# Fitting a helical minibinder to the arsenate reductase ArsC2

How does a bundle of helices hold on to a surface made largely of loops? This site on ArsC2, a putative arsenate reductase, mixes greasy side chains, charged lysines and exposed backbone groups, and a binder has to pay for any polar group it takes away from water. The structures here are computer predictions, and every binding outcome is estimated from them rather than measured.

Target sequence: MKSILFICTGNSARSIIAESIINKNYSKDFKAYSAGSNPSGKINPHIKEYLITKKYDISNLNSKNFNVFLKDKKIFDYVVTVCSSAHNEICPIWPNKNIIIHWDIKDPVKQIESLDLNKKSIDLIIDETYNILHRKITDWTQSEKNK

Starting binder, 94 residues: QDEVEIIVDIFEELEKEIKKLMKEKGLSEKLQAKILRVLQSILIIMVFYLLGNEEYRDVAEGLEELIKTFSEKELRKIIDIFKEALKEYIKKNQ

Co-folded model of the target and the binder:
């Protein structure tokens, strides 16, 4: 079983979604974790509601700094950064002891907060992010099987 | 007492102070992100070096020697020199 750390800025949306997809659908091969480079301290309420609706277990999800894993001296097999250059987000450099992967994913929280949106529009934004991450994970896990 | 825990704790404190200064100075979100990336990257490199990682070894050894060689007051002076030099460079290139 291989370990994966998903990193975004806030650890409130993108990395939380990615962690959830892996741990629900790929748990036989992978164990996922998430962290933020500048964590908000709370999972975004709209993301939390969306994941519950999709029947994900959210009981062990939280917003936290990657420093907690550094203190624990935890080494991951893969580190996946999902920071977006379009938002001027910059994830820190990780040494190559881990396999480093970068997916440039727009922050759904910034999209939701920048617009005065109803629930349906909010759900569509989150659904787009979810589907992108689900496809990235599907493609990546398929690629890992062929190695 | 654990070197990794000590370094992480020091960088957490430093990050809090730098965030406070950046906010007080009214720096753009883009510039704040760049500064935080540098700080966080240094922390990760140092932690991985302590755990036996050879990548960026020369950088990590240089940082370790700086910490061992200079007192806290001396390190503050070095940081102030960098800060003033950077201010002059930015002024000249605006």
């Amino acid at each position: 079983m291989k370990s994966i750390l998903f990193i975004c800025t806030g650890n409130s949306a993108r990395s939380i979604i990615a962690e959830s997809i892996i741990n629900k659908n790929y748990s036989k091969d992978f164990k996922a974790y998430s962290a933020g480079s500048n964590p908000s301290g709370k999972i975004n309420p709209h993301i939390k509601e969306y994941l519950i609706t999709k029947k994900y277990d959210i009981s062990n999800l939280n917003s936290k700094n990657f420093n907690v894993f550094l203190k624990d001296k935890k080494i991951f097999d893969y580190v996946v950064t999902v920071c977006s250059s379009a938002h001027n987000e910059i994830c820190p450099i990780w040494p190559n002891k881990n396999i480093i992967i970068h997916w440039d994913i727009k922050d759904p929280v910034k999209q939701i907060e920048s617009l005065d949106l109803n629930k349906k529009s909010i759900d569509l934004i989150i659904d787009e992010t979810y589907n992108i991450l689900h496809r990235k994970i599907t493609d990546w896990t398929q690629s890992e099987k062929n190695k | 007492q654990d070197e990794v825990e000590i370094i992480v704790d020091i960088f957490e404190e430093l990050e809090k102070e730098i965030k406070k200064l950046m906010k007080e100075k009214g720096l753009s979100e883009k510039l704040q992100a760049k500064i935080l990336r540098v700080l966080q990257s240094i922390l990760i490199i140092m932690v991985f070096y302590l755990l036996g990682n050879e990548e960026y070894r020369d950088v990590a050894e240089g940082l370790e020697e700086l910490i061992k060689t200079f007192s806290e007051k001396e390190l503050r002076k070095i940081i102030d020199i960098f800060k003033e030099a950077l201010k002059e460079y930015i002024k000249k290139n605006q």

Each design mutates the running best, which at first is this starting binder.

## The target's lysines and the loop from Ile90 to Pro95

Val8, in binder helix 1, rests against the target's Asn67 and Lys71. Would mutating Val8 to Glu hurt binding? Yes, it is predicted to hurt badly, and no reliable complex emerges. A nearby lysine might seem to invite an acid, but this spot probably needs nonpolar contact, and the binder's Asp9 and Glu12 already pair with Lys71.

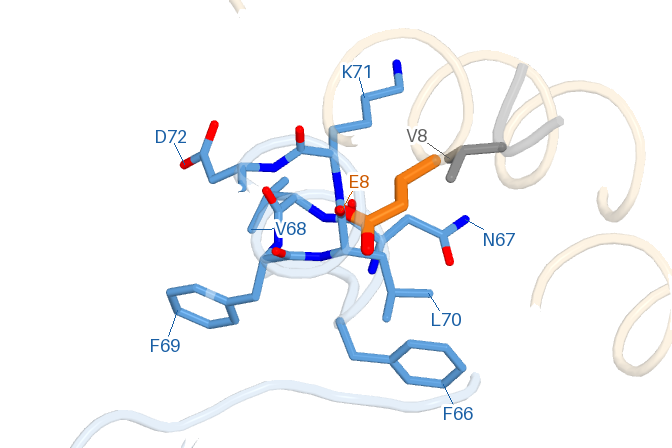
Val8 to Glu, laid onto the earlier pose near target Asn67 and Lys71, with the old side chain gray, the new one orange and target residues blue. Throughout, dashed lines are the polar contacts of just the one model drawn; the description keeps to bonds found in a majority of the models.

Phe48, in binder helix 2, packs against the target's Ile75, Trp94 and Pro95. Is the Phe48 to Arg design a stronger or weaker binder than the running best? Weaker, by prediction. Arginine keeps only the Pro95 contact, and a flexible, charged chain is likely a poor substitute for a ring on this greasy patch.

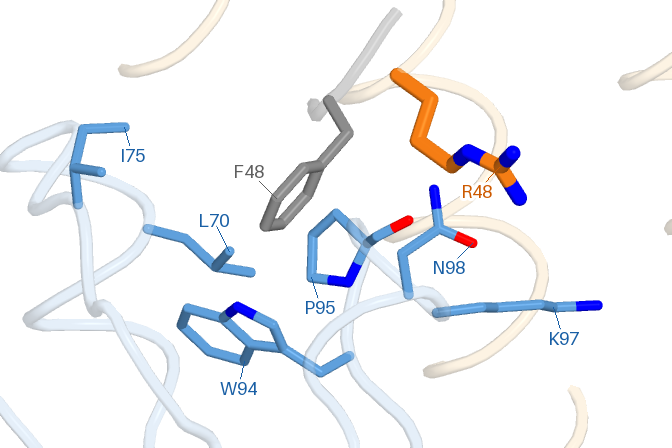
Phe48 to Arg, with target Ile75, Trp94 and Pro95.

Asp2, at the start of binder helix 1, forms a salt bridge with the target's Lys73. Is Asp2 to Phe expected to increase affinity? No, a decrease is expected. The ring finds no lasting contact with the target, so the mutation seems to give up a charge pair for nothing.

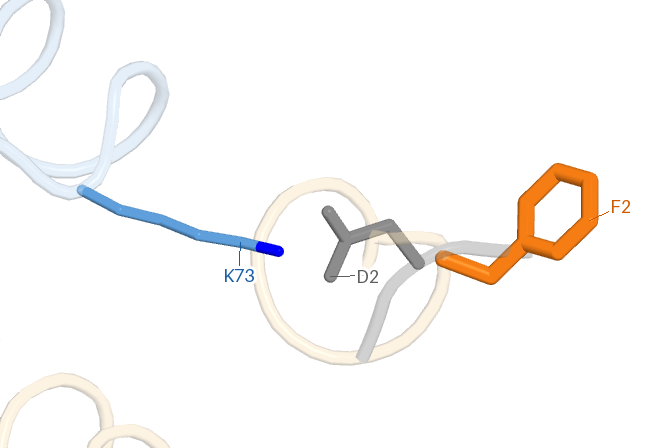
Asp2 to Phe, with target Lys73.

Arg37, in binder helix 2, lies on the target's Ile90 and Cys91 and hydrogen-bonds to the Cys91 backbone. If Arg37 to His is combined with Phe48 to Lys, at the ring over target Ile75, Trp94 and Pro95, is binding increased, decreased or unchanged? Sharply decreased, the prediction says, with no dependable docking. Another positive charge at 48 is a plausible culprit, but histidine's shorter reach may share the blame.

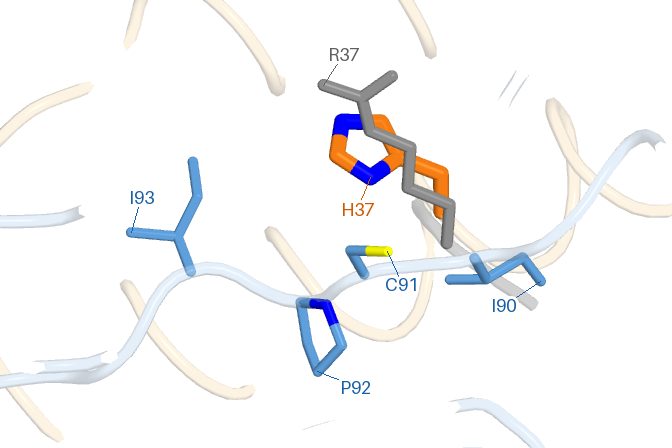
Arg37 to His, with target Ile90 and Cys91.

Glu12, in binder helix 1, hydrogen-bonds to the target's Asn67 and pairs with Lys71. Would Glu12 to Gln hurt binding? No, it is predicted to have no real effect. Glutamine loses the salt bridge and only grazes Asn67, while small shifts elsewhere add contacts with target Asn96 and Lys97. The charge pair may be worth little, or those shifts may offset its loss. The starting binder remains the running best.

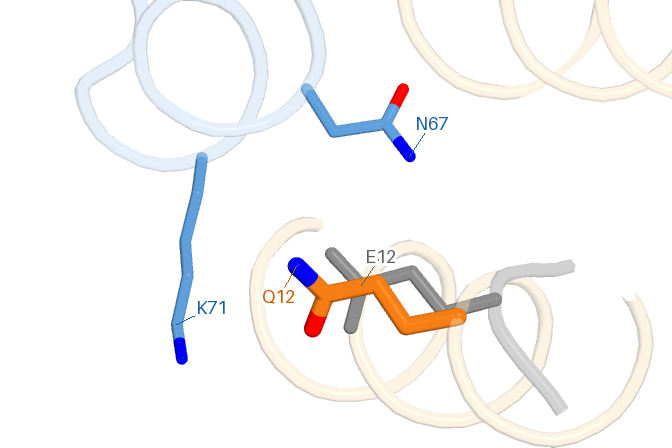
Glu12 to Gln, with target Asn67 and Lys71.

## The middle of helix 2

The binder's Ile44 nestles among the target's Phe66, Pro92, Trp94 and Pro95. Does Ile44 to Phe make a stronger or weaker binder? A much weaker one, in the prediction. The ring keeps those neighbors and adds target Leu70, so lost contact is not the explanation. It may simply be too bulky for a space that isoleucine already fills.

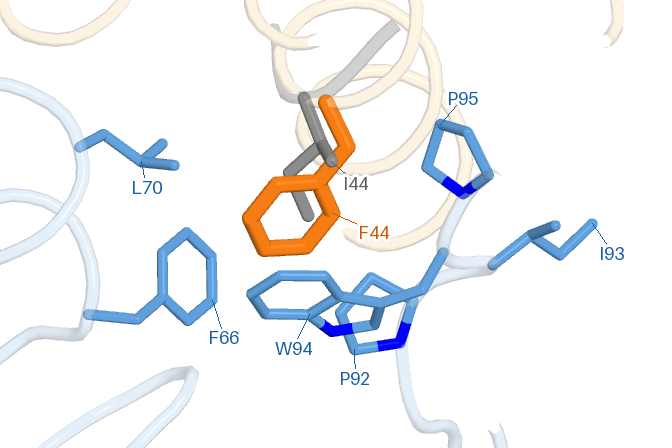
Ile44 to Phe, among target Phe66, Leu70, Pro92, Trp94 and Pro95.

Next door, the binder's Leu43 leans on target Leu70. Is Leu43 to Met, together with Ile44 to Tyr in the hollow by target Phe66 and Trp94, expected to raise affinity? No, a large drop is expected, and the binder's placement becomes uncertain. This fits the idea that a ring crowds position 44, although methionine's share cannot be separated.

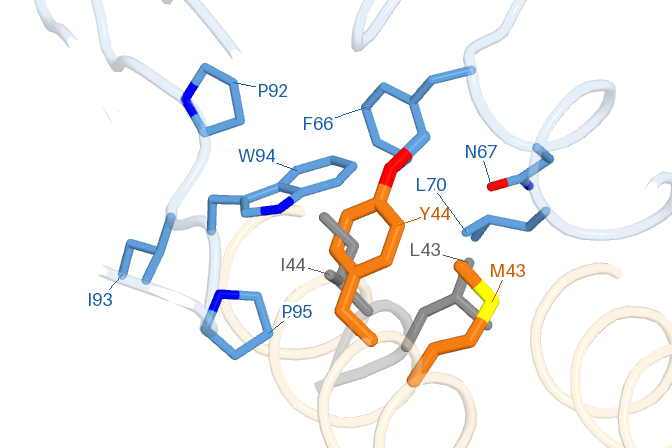
Leu43 to Met and Ile44 to Tyr, near target Phe66, Leu70 and Trp94.

The binder's Gln40 hydrogen-bonds to the backbone of target Ser37 and packs against Phe66 and Pro92. Does Gln40 to Leu increase binding, decrease it or leave it unchanged? A steep decrease is predicted, with no convincing complex. Leucine might suit the greasy neighbors, but it cannot make the hydrogen bond, which probably helps fix the helix in place.

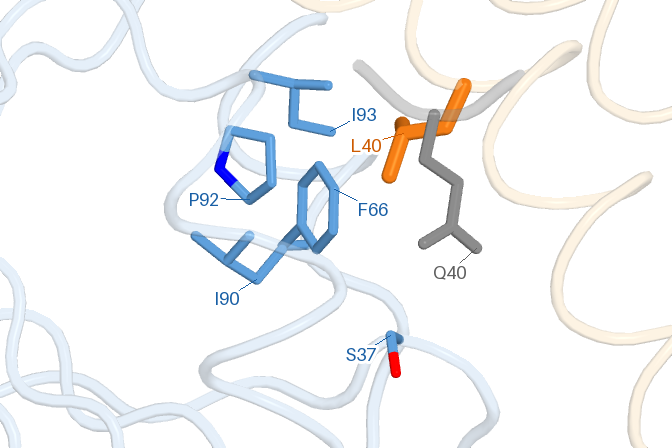
Gln40 to Leu, with target Ser37, Phe66 and Pro92.

## Helix 2 against Ile93 and Lys73

The binder's Ser41 touches target Ile93 and hydrogen-bonds to its backbone, while Leu51, farther along helix 2, rests on target Lys73. Would Ser41 to Tyr plus Leu51 to Asp hurt binding? Yes, considerable harm is predicted. Asp51 gains a salt bridge to Lys73, but Tyr41 loses the backbone bond, and binder Ile44 slips off target Trp94. The new charge pair apparently cannot make up for the disruption.

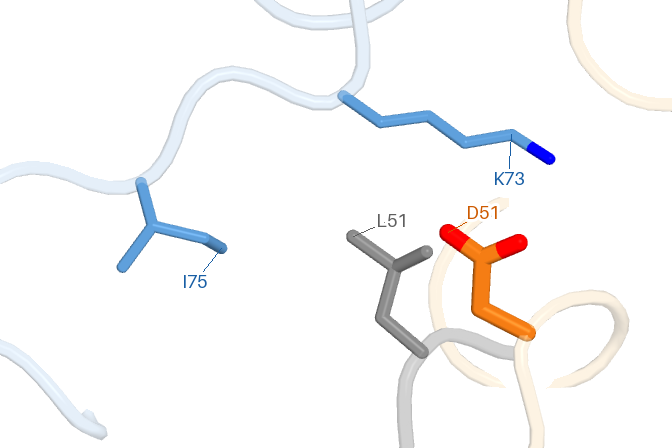
Leu51 to Asp, with target Lys73 and Ile75.

With Ser41 to Tyr alone, replacing the serine bonded to target Ile93, is the binder stronger or weaker than the running best? It is predicted to be weaker, though less so than with both mutations. Tyrosine touches Ile93 without the hydrogen bond, and binder Ile44 and Glu55 lose target Trp94 and Pro95, respectively. The ring likely props the surfaces apart. The comparison also suggests that Asp51 adds harm despite its salt bridge.

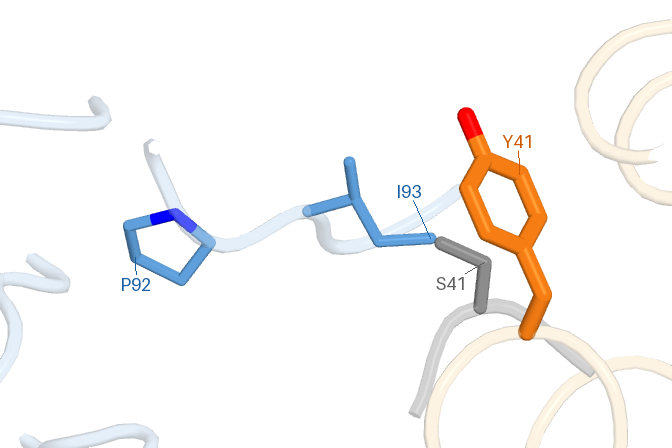
Ser41 to Tyr, with target Pro92 and Ile93.

The binder's Arg37 and Ser41 bond to the target backbone at Cys91 and Ile93, respectively. Is Arg37 to Lys with Ser41 to Thr expected to increase affinity? Yes, an increase is expected, and this design becomes the running best. Lys37 touches Cys91 without a hydrogen bond, while Thr41 keeps the bond to Ile93. Binder Leu36 now meets target Ile90, and binder Val59 meets Trp94. The loop may be seated more snugly, but neither mutation can be credited alone.

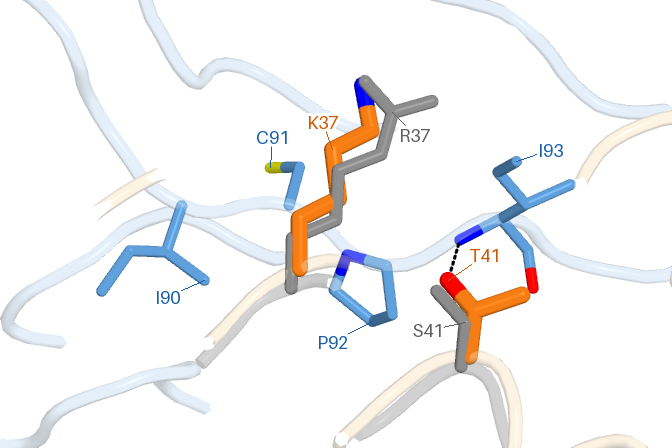
Arg37 to Lys and Ser41 to Thr, along target Ile90, Cys91, Pro92 and Ile93.

The binder's new Thr41 both packs on target Ile93 and bonds to its backbone. Is binding increased, decreased or unchanged by Thr41 to Ile? Greatly decreased, according to the model. Isoleucine still touches Ile93, but the hydrogen bond is gone and contacts rearrange as far away as binder Glu12. Taken with serine, threonine and tyrosine, this points to a need for a small side chain with a hydroxyl close to the helix.

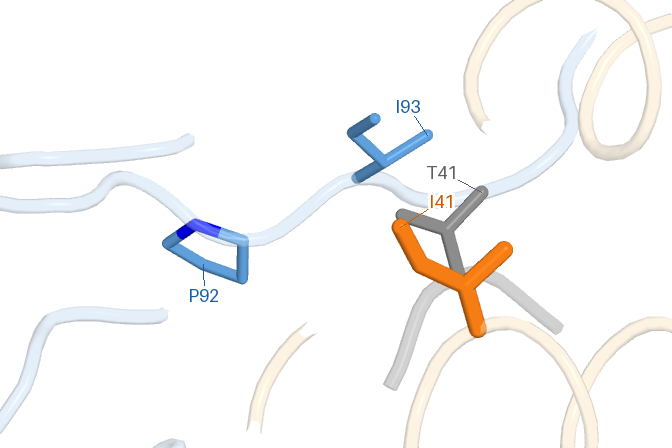
Thr41 to Ile, with target Pro92 and Ile93.

## The target helix around Asn67 and Leu70

Back in binder helix 1, Val8 sits on target Asn67 and Lys71. Would Val8 to Asp hurt binding? Yes, severely, by prediction, and the complex is no longer modelled with confidence. The short acid fares like the longer glutamate, suggesting that the trouble is negative charge on a packing surface, whatever its reach.

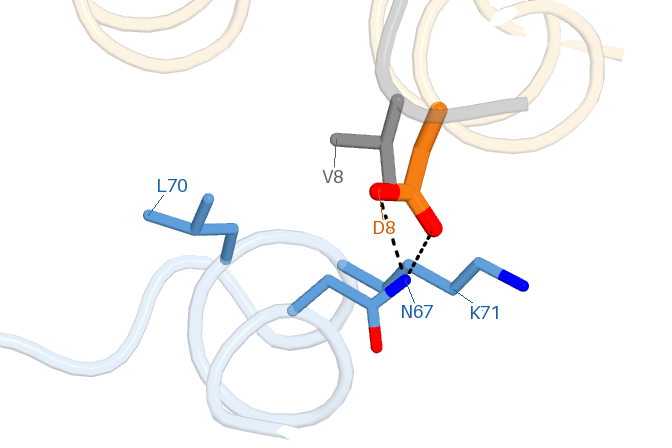
Val8 to Asp, with target Asn67, Leu70 and Lys71.

Leu43, in binder helix 2, packs against target Leu70. Is the Leu43 to Ile design stronger or weaker than the running best? Weaker, the model predicts. Isoleucine still touches Leu70, so the contacts do not explain the loss. Branching nearer the backbone may fit less well.

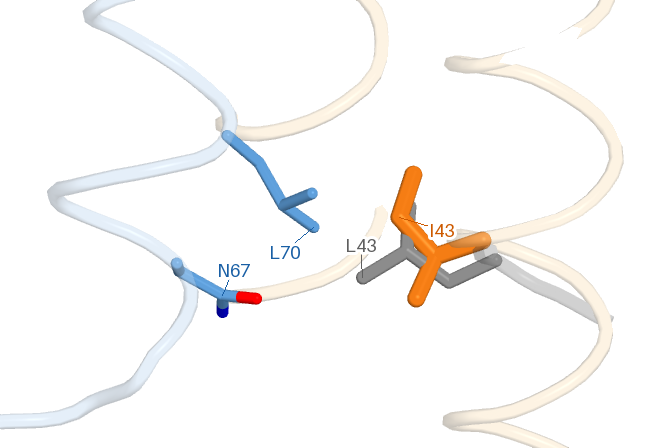
Leu43 to Ile, with target Asn67 and Leu70.

## Helix 3 and the loop around Pro95

Val59, in binder helix 3, touches the target's Ile93, Trp94 and Pro95. Is Val59 to Ala expected to increase affinity? Yes, a gain is expected, and this design becomes the running best. Alanine touches only Pro95. The smaller side chain may let the loop settle more comfortably, and alanine also favors a helix more than valine does.

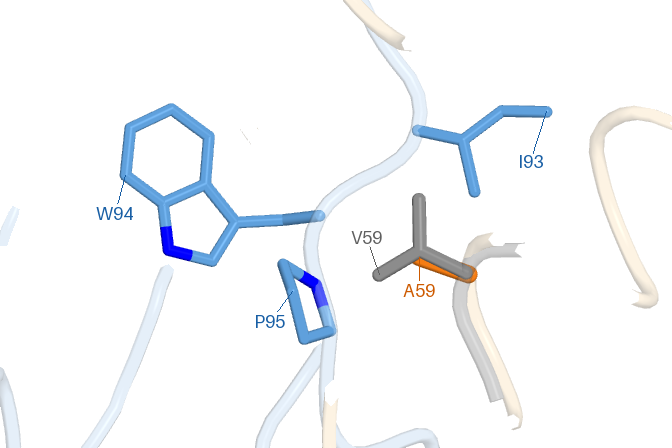
Val59 to Ala, with target Ile93, Trp94 and Pro95.

In the same helix, Glu55 and Asp58 both lie against target Pro95 and Asn96, and Asp58 hydrogen-bonds to the backbone of Asn96 and Lys97. Do Glu55 to Leu and Asp58 to Thr together increase binding, decrease it or leave it unchanged? It is predicted to stay about the same. Both keep Pro95, while Leu55 reaches target Lys97 and Thr58 reaches Asn98 and Ile99. That new packing may balance the lost hydrogen bonds and binder Ile44's lost contacts with target Phe66 and Pro95. The pair is not carried forward.

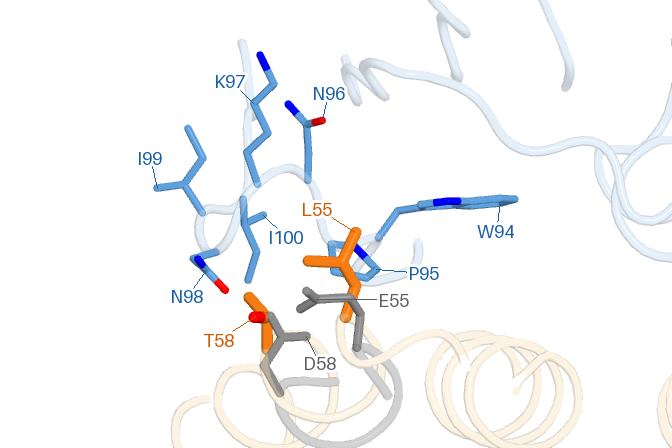
Glu55 to Leu and Asp58 to Thr, beside target Pro95, Asn96, Lys97, Asn98 and Ile99.

## What this target wants from a binder

The best design carries Arg37 to Lys, Ser41 to Thr and Val59 to Ala. Its interface is modelled with confidence, and it is predicted to bind far better than the starting binder.

Final sequence: QDEVEIIVDIFEELEKEIKKLMKEKGLSEKLQAKILKVLQTILIIMVFYLLGNEEYRDAAEGLEELIKTFSEKELRKIIDIFKEALKEYIKKNQ

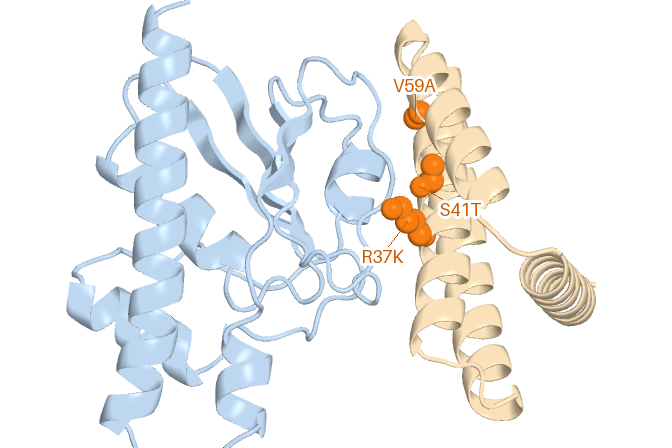
The whole final complex, with the target pale blue, the binder pale orange and the mutated side chains as orange spheres.

The predictions favor an interface carried by helix 2. Its nonpolar core is Leu43 on target Leu70, Ile44 among Phe66, Pro92, Trp94 and Pro95, and Phe48 over Ile75 and Trp94. Beside that core they favor side chains that bond to the target's backbone: glutamine at 40 for Ser37, and a small hydroxyl-bearing residue at 41 for Ile93, best of all threonine paired with lysine at 37.

On the flanks, the predictions favor valine at binder position 8, alanine at 59 and aspartate over phenylalanine at 2, although Asp2's salt bridge is absent from the final model. Positions 12, 55 and 58 appear more forgiving. They disfavor acids at 8 and probably 51, positive charge at 48, rings at 41 or 44, isoleucine at 43, and purely greasy side chains at 40 or 41.